User: A methionine lies at the heart of a largely nonpolar site on a MurR/RpiR family transcriptional regulator from Lactobacillales. How does this 87-residue minibinder meet it?

Target sequence: MLIKERLETTRFSNSEQVIVDYLLKEQLNIENKSTTQIAKETFSSKSTIVKVAQKLNFPGWSDFKKAYLNEMKYFLEHTSNIDANYPFEAHSNYATIAKNLATVEKQAIDETLGLLDYHELQRIIQVLLKAEQIHVLGLGNNLLIAKEFEYNMTRIRKKVKVYQLLGEGMLGCSLASKKDCAIIISYSGETKTLLRYMAILQQNQVPTILITNIGDSTLARNADYLLRMSTRERLYSKIGTFANDTSIIYLLDLLYSCVFKENYQKNLDLRITTSKVIETTRQSNSKFLRED

Starting binder: SDRFLKAVTFIFPFFLTAEDNDEDDEIGEEMLEALFKLFAEENGLPGNDSDDFEALLNTPEFQALVAALSGNPQFRRVLRRIRRRYR

The two are predicted to dock like this:
Amino acid sequence: MLIKERLETTRFSNSEQVIVDYLLKEQLNIENKSTTQIAKETFSSKSTIVKVAQKLNFPGWSDFKKAYLNEMKYFLEHTSNIDANYPFEAHSNYATIAKNLATVEKQAIDETLGLLDYHELQRIIQVLLKAEQIHVLGLGNNLLIAKEFEYNMTRIRKKVKVYQLLGEGMLGCSLASKKDCAIIISYSGETKTLLRYMAILQQNQVPTILITNIGDSTLARNADYLLRMSTRERLYSKIGTFANDTSIIYLLDLLYSCVFKENYQKNLDLRITTSKVIETTRQSNSKFLRED
Amino acid sequence: SDRFLKAVTFIFPFFLTAEDNDEDDEIGEEMLEALFKLFAEENGLPGNDSDDFEALLNTPEFQALVAALSGNPQFRRVLRRIRRRYR
């Protein structure tokens, strides 16, 4: 759930509600405001401001303020008029559809890139490099996307298993060890089956990497490492999953590329050799495409 | 093997805590299928016929699982479905 949504849906006292309404109105304007200034402007107390933050499960005001400002900055940097859920209408011509889809997908990549924590990414890459087995867990179409990652990682001899069936995934998690790692793909961060997997993985001390939206969630609170993705899609009311799919593909390609880079020449040799085995002849009449 | 025993040991508490519904029946069935494939792999078997499945049923570990879950209607239902699949 986004912080803005928690402010709107949580039950607050009358004095707390004044602070909540102030926060929803002022948004980024609070960046340079102290608790003393906010208390003055709301005719309230510093203790009430701290209570609002704590009621939303933040340790204190400083933690809440940082998280709330980051969320507001993310949404204010959105300048596109194209709704990722409905990028076209029934009367849209094909040129409009083509342009709007390109806009949605480019924005998904730019936002997901902008959300990267490079210190976290570096830690994630070390986990992937050490892992004896990488377990990939998700539902539906996220598993289809993960098969491409499995294919790429296999070509550089990294052991990746994508679990297609729920019972397969559950047993796989039960057999996983602290020498492994797991990549969990859940946009909402509240997927019931993936929460069951998370509990098993934690029991087995398996390092967990979650790909999810920018909001707080049960999976996000329990994962060891986080990769945030563009957060523009509703769960159901949408034509397709263009922004989510593009974001997840980008992040998995990034993980592959960073792992590839850490043994660059060896992995390059493996990939070229594997390509020649899979495709025994490769032809083109284009000099740009040919390798001779 | 240690992996086969670990898998069997996990399946027991799953059926003790599973909800009696179609979703958990399907998960349980998929888990037993995955166990069979693990067993077949470790024993160099194809894992696709009734002889291979009977070999699983005859292991001491699986027999202990069946005995421990003999009073569990969901386990009996799920096991029956898998046995029919392999005749």

Model: The structures and binding effects described here all come from prediction rather than measurement. That methionine is target M170, and the binder surrounds it with F10 and F14 from helix 1 and I27 and M31 from helix 2. Nearby, binder A7, I11 and A34 rest against target L171, while binder K6 and A7 meet target L175. Polar contacts come from binder E30, which hydrogen-bonds to the target backbone, and binder D24, which forms a salt bridge with target R196. Each variant is built on the running best and compared with it, beginning with this design.

User: What does E26Q do in helix 2?

Model: E26Q is expected to make a stronger binder, and it becomes the running best. Neither the glutamate nor the glutamine keeps a lasting contact with the target, so contacts don't explain the gain. Removing a negative charge may ease repulsion within this very acidic stretch of the binder.

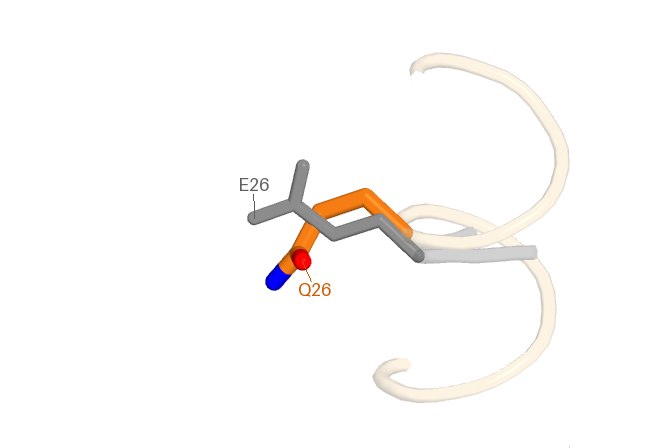
E26Q is shown with the old side chain gray and the new one orange; target residues, blue in close-ups, are too distant to appear here. Here and below, any dashes link polar atoms that lie close in one sampled model; the text goes by what most predictions agree on, which may be fewer bonds.

User: How about Q63K, in helix 4?

Model: With Q63K the design is about as likely to bind as before, by the model. Position 63 makes no consistent contact with the target as glutamine or lysine, so the added positive charge has no partner there. The change is not kept.

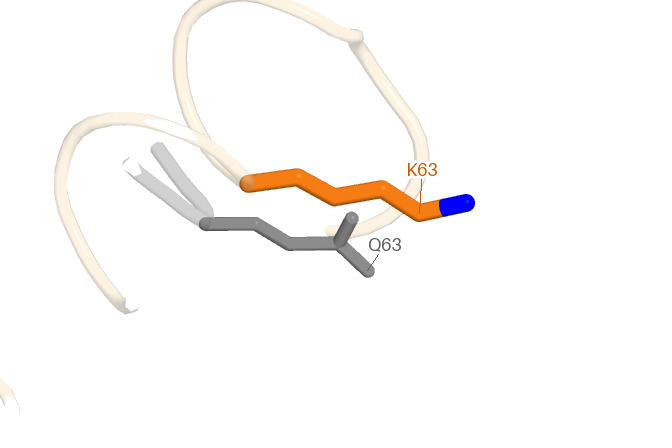
Q63K is shown with no target residue near enough to draw.

User: What happens with L38G in helix 2?

Model: L38G is far less likely to bind, by the model, and is dropped. The leucine only grazes target L175, yet the glycine variant cannot be placed reliably on the target. That small contact seems insufficient to explain the loss. The leucine may support the binder's own fold, which glycine would loosen by removing nonpolar bulk and making the helix more flexible.

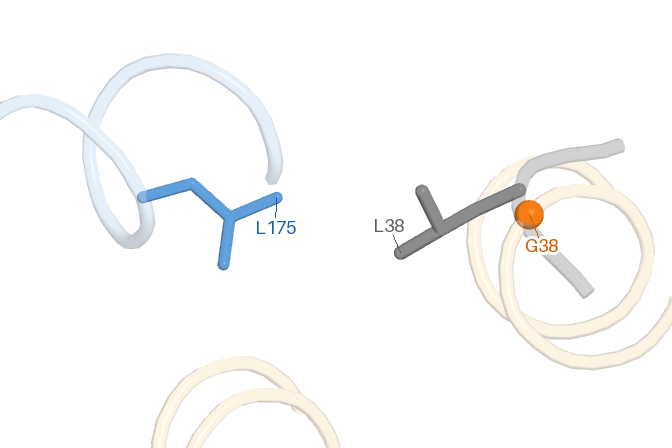
L38G is shown beside target L175.

User: And E30G, in the same helix?

Model: A weaker binder is expected from E30G, so the glutamate stays. It lies against target L165 and G167 and hydrogen-bonds to the backbone of target L166 and G167. Those two residues begin a helix, where exposed backbone NH groups suit a carboxylate. Glycine merely brushes target G167 and E168, and the missing hydrogen bonds are a likely cause of the decline.

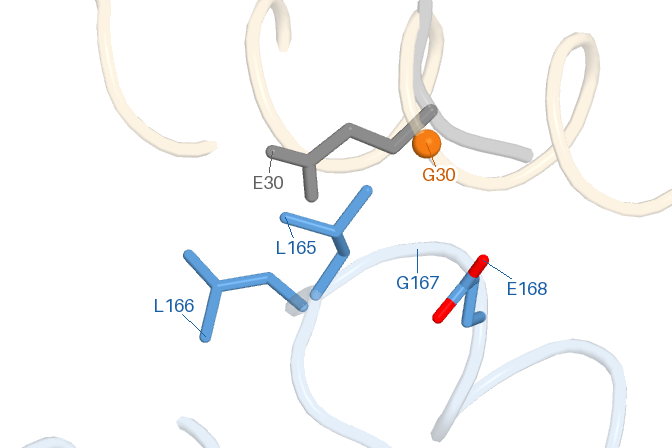
E30G is shown with target L165, L166, G167 and E168.

User: What does A34D do, one turn along?

Model: A34D is expected to be a much weaker binder and is set aside. The alanine's methyl group sits against target E168 and L171, whereas the aspartate variant has no dependable bound arrangement. A carboxylate probably fits poorly between another negative charge and a nonpolar leucine.

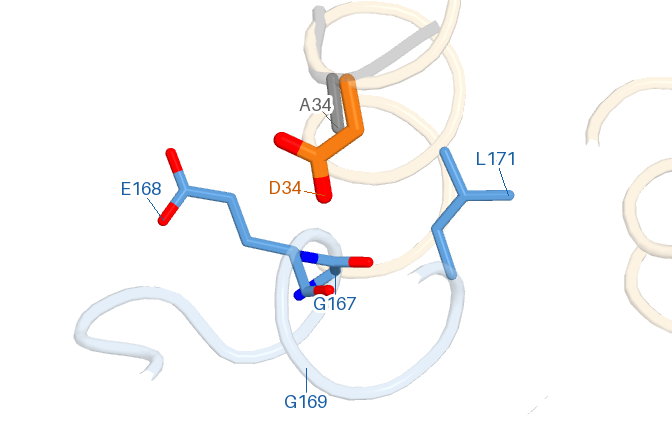
A34D is shown among target G167, E168, G169 and L171.

User: How does R3P fare in helix 1?

Model: R3P leaves the expected binding strength about the same, and the running best keeps its arginine. Both residues make only glancing contact with target L175. Proline often disrupts helices, but it is usually tolerated in the first turn, which may be why it matters little here.

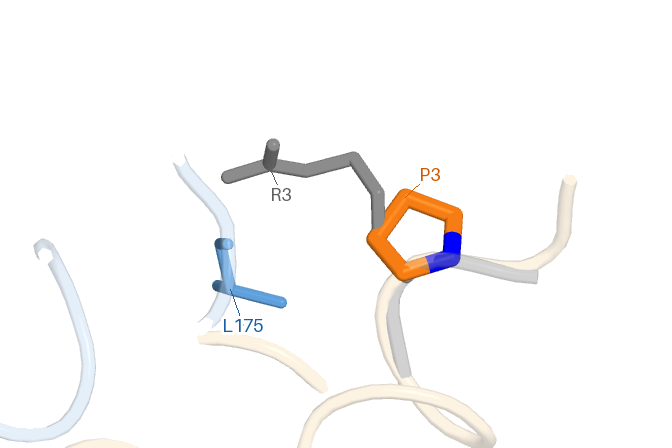
R3P is shown near target L175.

User: What about L35R in helix 2?

Model: By the model, L35R makes the design far less likely to bind, so the leucine remains. It has just a light contact with target L171, but with arginine the prediction settles on no trustworthy complex. A long, charged side chain may disturb nonpolar packing within the binder or next to that target leucine.

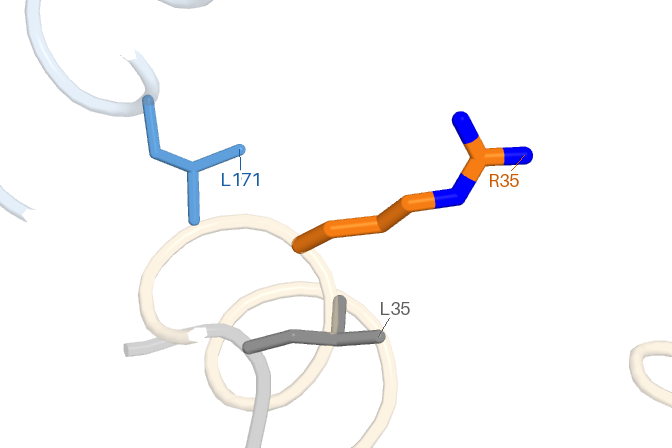
L35R is shown beside target L171.

User: And M31E, also in helix 2?

Model: M31E gives what is expected to be a much weaker binder and is not kept. The binder's methionine nestles against target G167 and M170, and the glutamate variant has no reliable placement. A flexible, nonpolar chain suits the surface formed by a glycine and a methionine, while glutamate would presumably have to shed water without gaining a compensating partner.

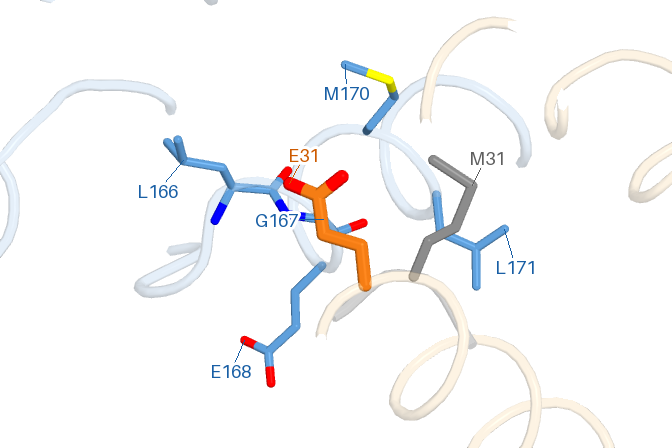
M31E is shown with target L166, G167, E168, M170 and L171.

User: What comes of F10L in helix 1?

Model: The F10L variant is far less likely to bind, by the model, and the running best is unchanged. Phenylalanine contacts target M170, S174 and I200; with leucine, the binder's position on the target becomes uncertain. Both side chains are nonpolar, so the difference may lie in shape, with a branched group replacing a flat ring.

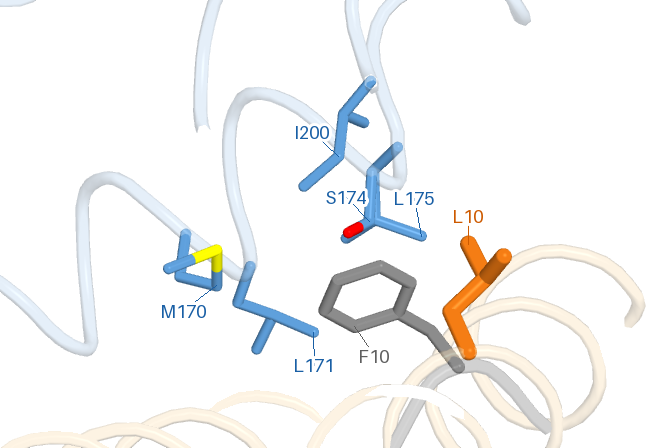
F10L is shown with target M170, L171, S174, L175 and I200.

User: How about A34G in helix 2?

Model: A34G is expected to be a far weaker binder, so alanine stays. The change removes the methyl group that meets target E168 and L171, and no convincing bound arrangement emerges. Since glycine adds no charge, repulsion cannot be the whole story at this position. Lost packing and a less stable helix could both contribute.

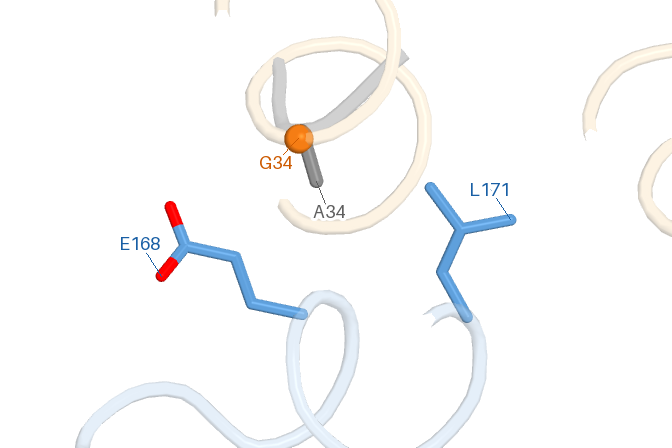
A34G is shown beside target E168 and L171.

User: And F10G in helix 1?

Model: F10G is far more likely to bind, by the model, and joins E26Q in the running best. The ring's contacts with target M170, S174 and I200 give way to a faint touch on S174. Elsewhere, binder K6 gains a hydrogen bond to the backbone of target A176, while binder I11, I27 and A34 lose contact with target L171, M170 and E168, respectively. These mostly lost contacts don't explain the gain. Perhaps having no side chain lets helix 1 settle in a way that phenylalanine and leucine both prevent, with only the ring offering useful packing in return.

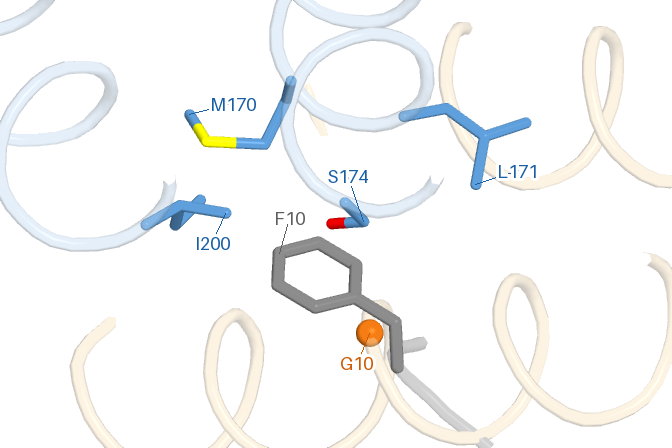
F10G is shown with target M170, L171, S174 and I200.

User: What does A67E do in helix 4?

Model: A67E is expected to bind about as strongly as the running best and is not carried forward. Neither residue at position 67 engages the target steadily. Binder A34 regains its contact with target E168, without an evident benefit.

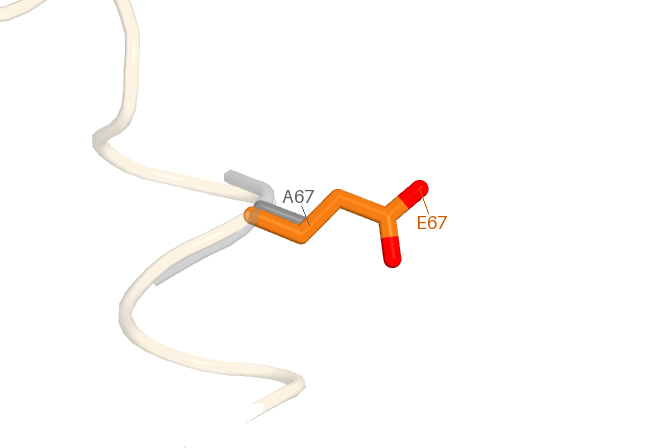
A67E is shown with no target residue within drawing range.

User: What about P13N in helix 1?

Model: P13N is expected to be a stronger binder, and the running best now carries E26Q+F10G+P13N. Neither proline nor asparagine holds a contact with the target, but other binder residues gain some: I11 and M31 with target L171, and I27 with target M170. Proline lacks the backbone NH needed for helical hydrogen bonding, so replacing it may let helix 1 and its neighbors sit more snugly on the site.

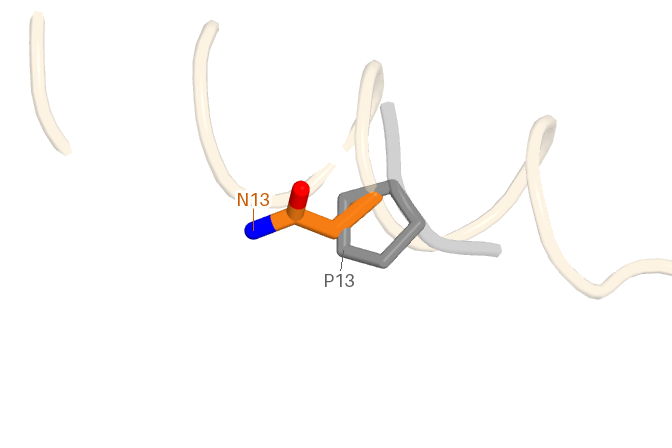
P13N is shown with no target residue close enough to include.

User: How does N48D fare, in a binder loop?

Model: By the model, N48D is about as likely to bind as the running best, which stays as it is. The change swaps an amide for a similarly sized carboxylate, and neither has a lasting partner on the target.

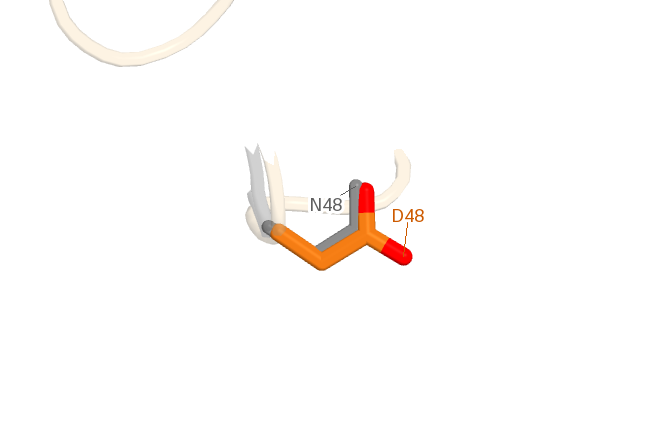
N48D is shown with no target residue near enough to appear.

User: What happens with G10F in this background?

Model: G10F is less likely to bind, by the model, so glycine is retained. Where glycine only skims target S174, the restored ring presses against target M170, L171, S174 and I200. However, binder F14 and I27 both lose target M170, and binder D24 loses its salt bridge with target R196. The ring appears to make its own contacts at the expense of others across the interface.

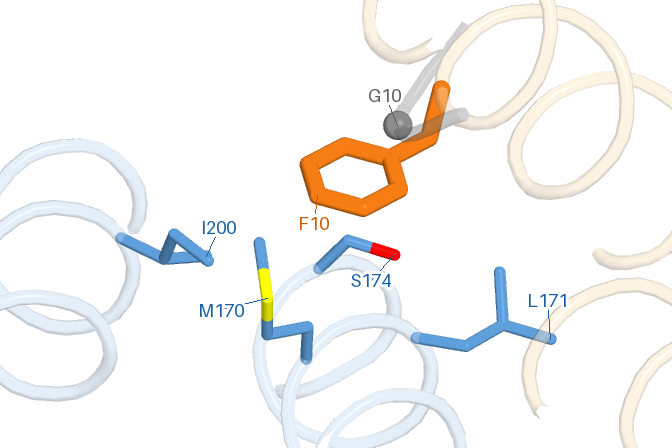
G10F is shown with target M170, L171, S174 and I200.

User: And D24S in helix 2?

Model: A much weaker binder is expected with D24S, and the change is dropped. Aspartate pairs with the positive charge of target R196, whereas the shorter, neutral serine keeps no regular target contact. This suggests that the salt bridge is an important anchor beside the nonpolar patch.

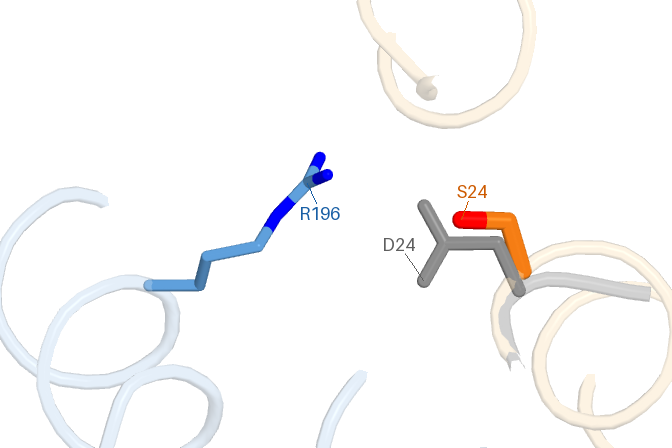
D24S is shown beside target R196.

User: What does A34I do in that helix?

Model: A34I makes the design far less likely to bind, by the model, and is not kept. Isoleucine meets target E168 and L171, as alanine does. Binder E23 gains a contact with target L166, but binder A7 loses target L175 and binder I11 loses target L171. The bulkier side chain may lever helix 1 away. Together with the aspartate and glycine variants, this points to a space that suits a methyl group.

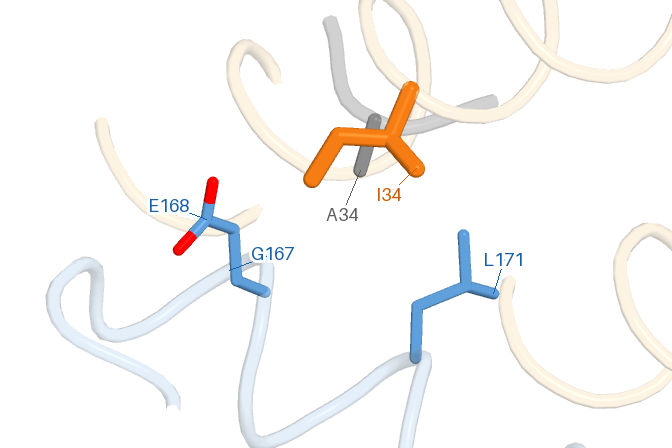
A34I is shown with target G167, E168 and L171.

User: Which design is best overall?

Model: The design with E26Q+F10G+P13N is best. It is expected to be a much stronger binder than the start, and its interface is predicted with confidence.

Final binder: SDRFLKAVTGIFNFFLTAEDNDEDDQIGEEMLEALFKLFAEENGLPGNDSDDFEALLNTPEFQALVAALSGNPQFRRVLRRIRRRYR

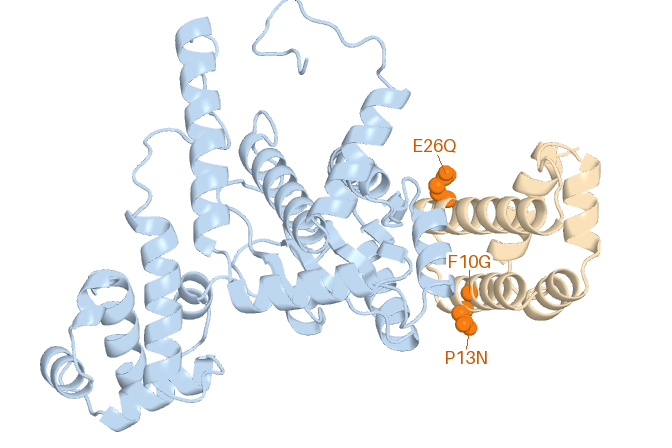
The whole final complex is shown with the target pale blue, the binder pale orange and the side chains that differ from the start as orange spheres.

User: What does this target want from a binder?

Model: The predictions favor a nonpolar face spread over two helices. Binder F14, I27 and M31 cover target M170, while binder A7, I11, M31 and A34 cover target L171, with A7 also reaching target L175. Among the residues tried, binder position 34 does best with alanine and position 31 with methionine. Position 10 does best with glycine, even though phenylalanine touches more of the target.

Around that face, the predictions favor well-placed acidic side chains: binder D24 for target R196, and binder E30 for the backbone of target L166 and G167. Binder E19 also pairs with target K192 in the final complex, though no variant tests its contribution.

Residues with little or no target contact matter too. The model prefers leucines at binder positions 35 and 38, asparagine over proline at 13, and glutamine over glutamate at 26, while the changes at 3, 48, 63 and 67 make little difference. It disfavors removing the acids at binder positions 24 and 30, putting the charged residues tried at 31, 34 or 35, using glycine at 34 or 38, and placing leucine at 10 or isoleucine at 34.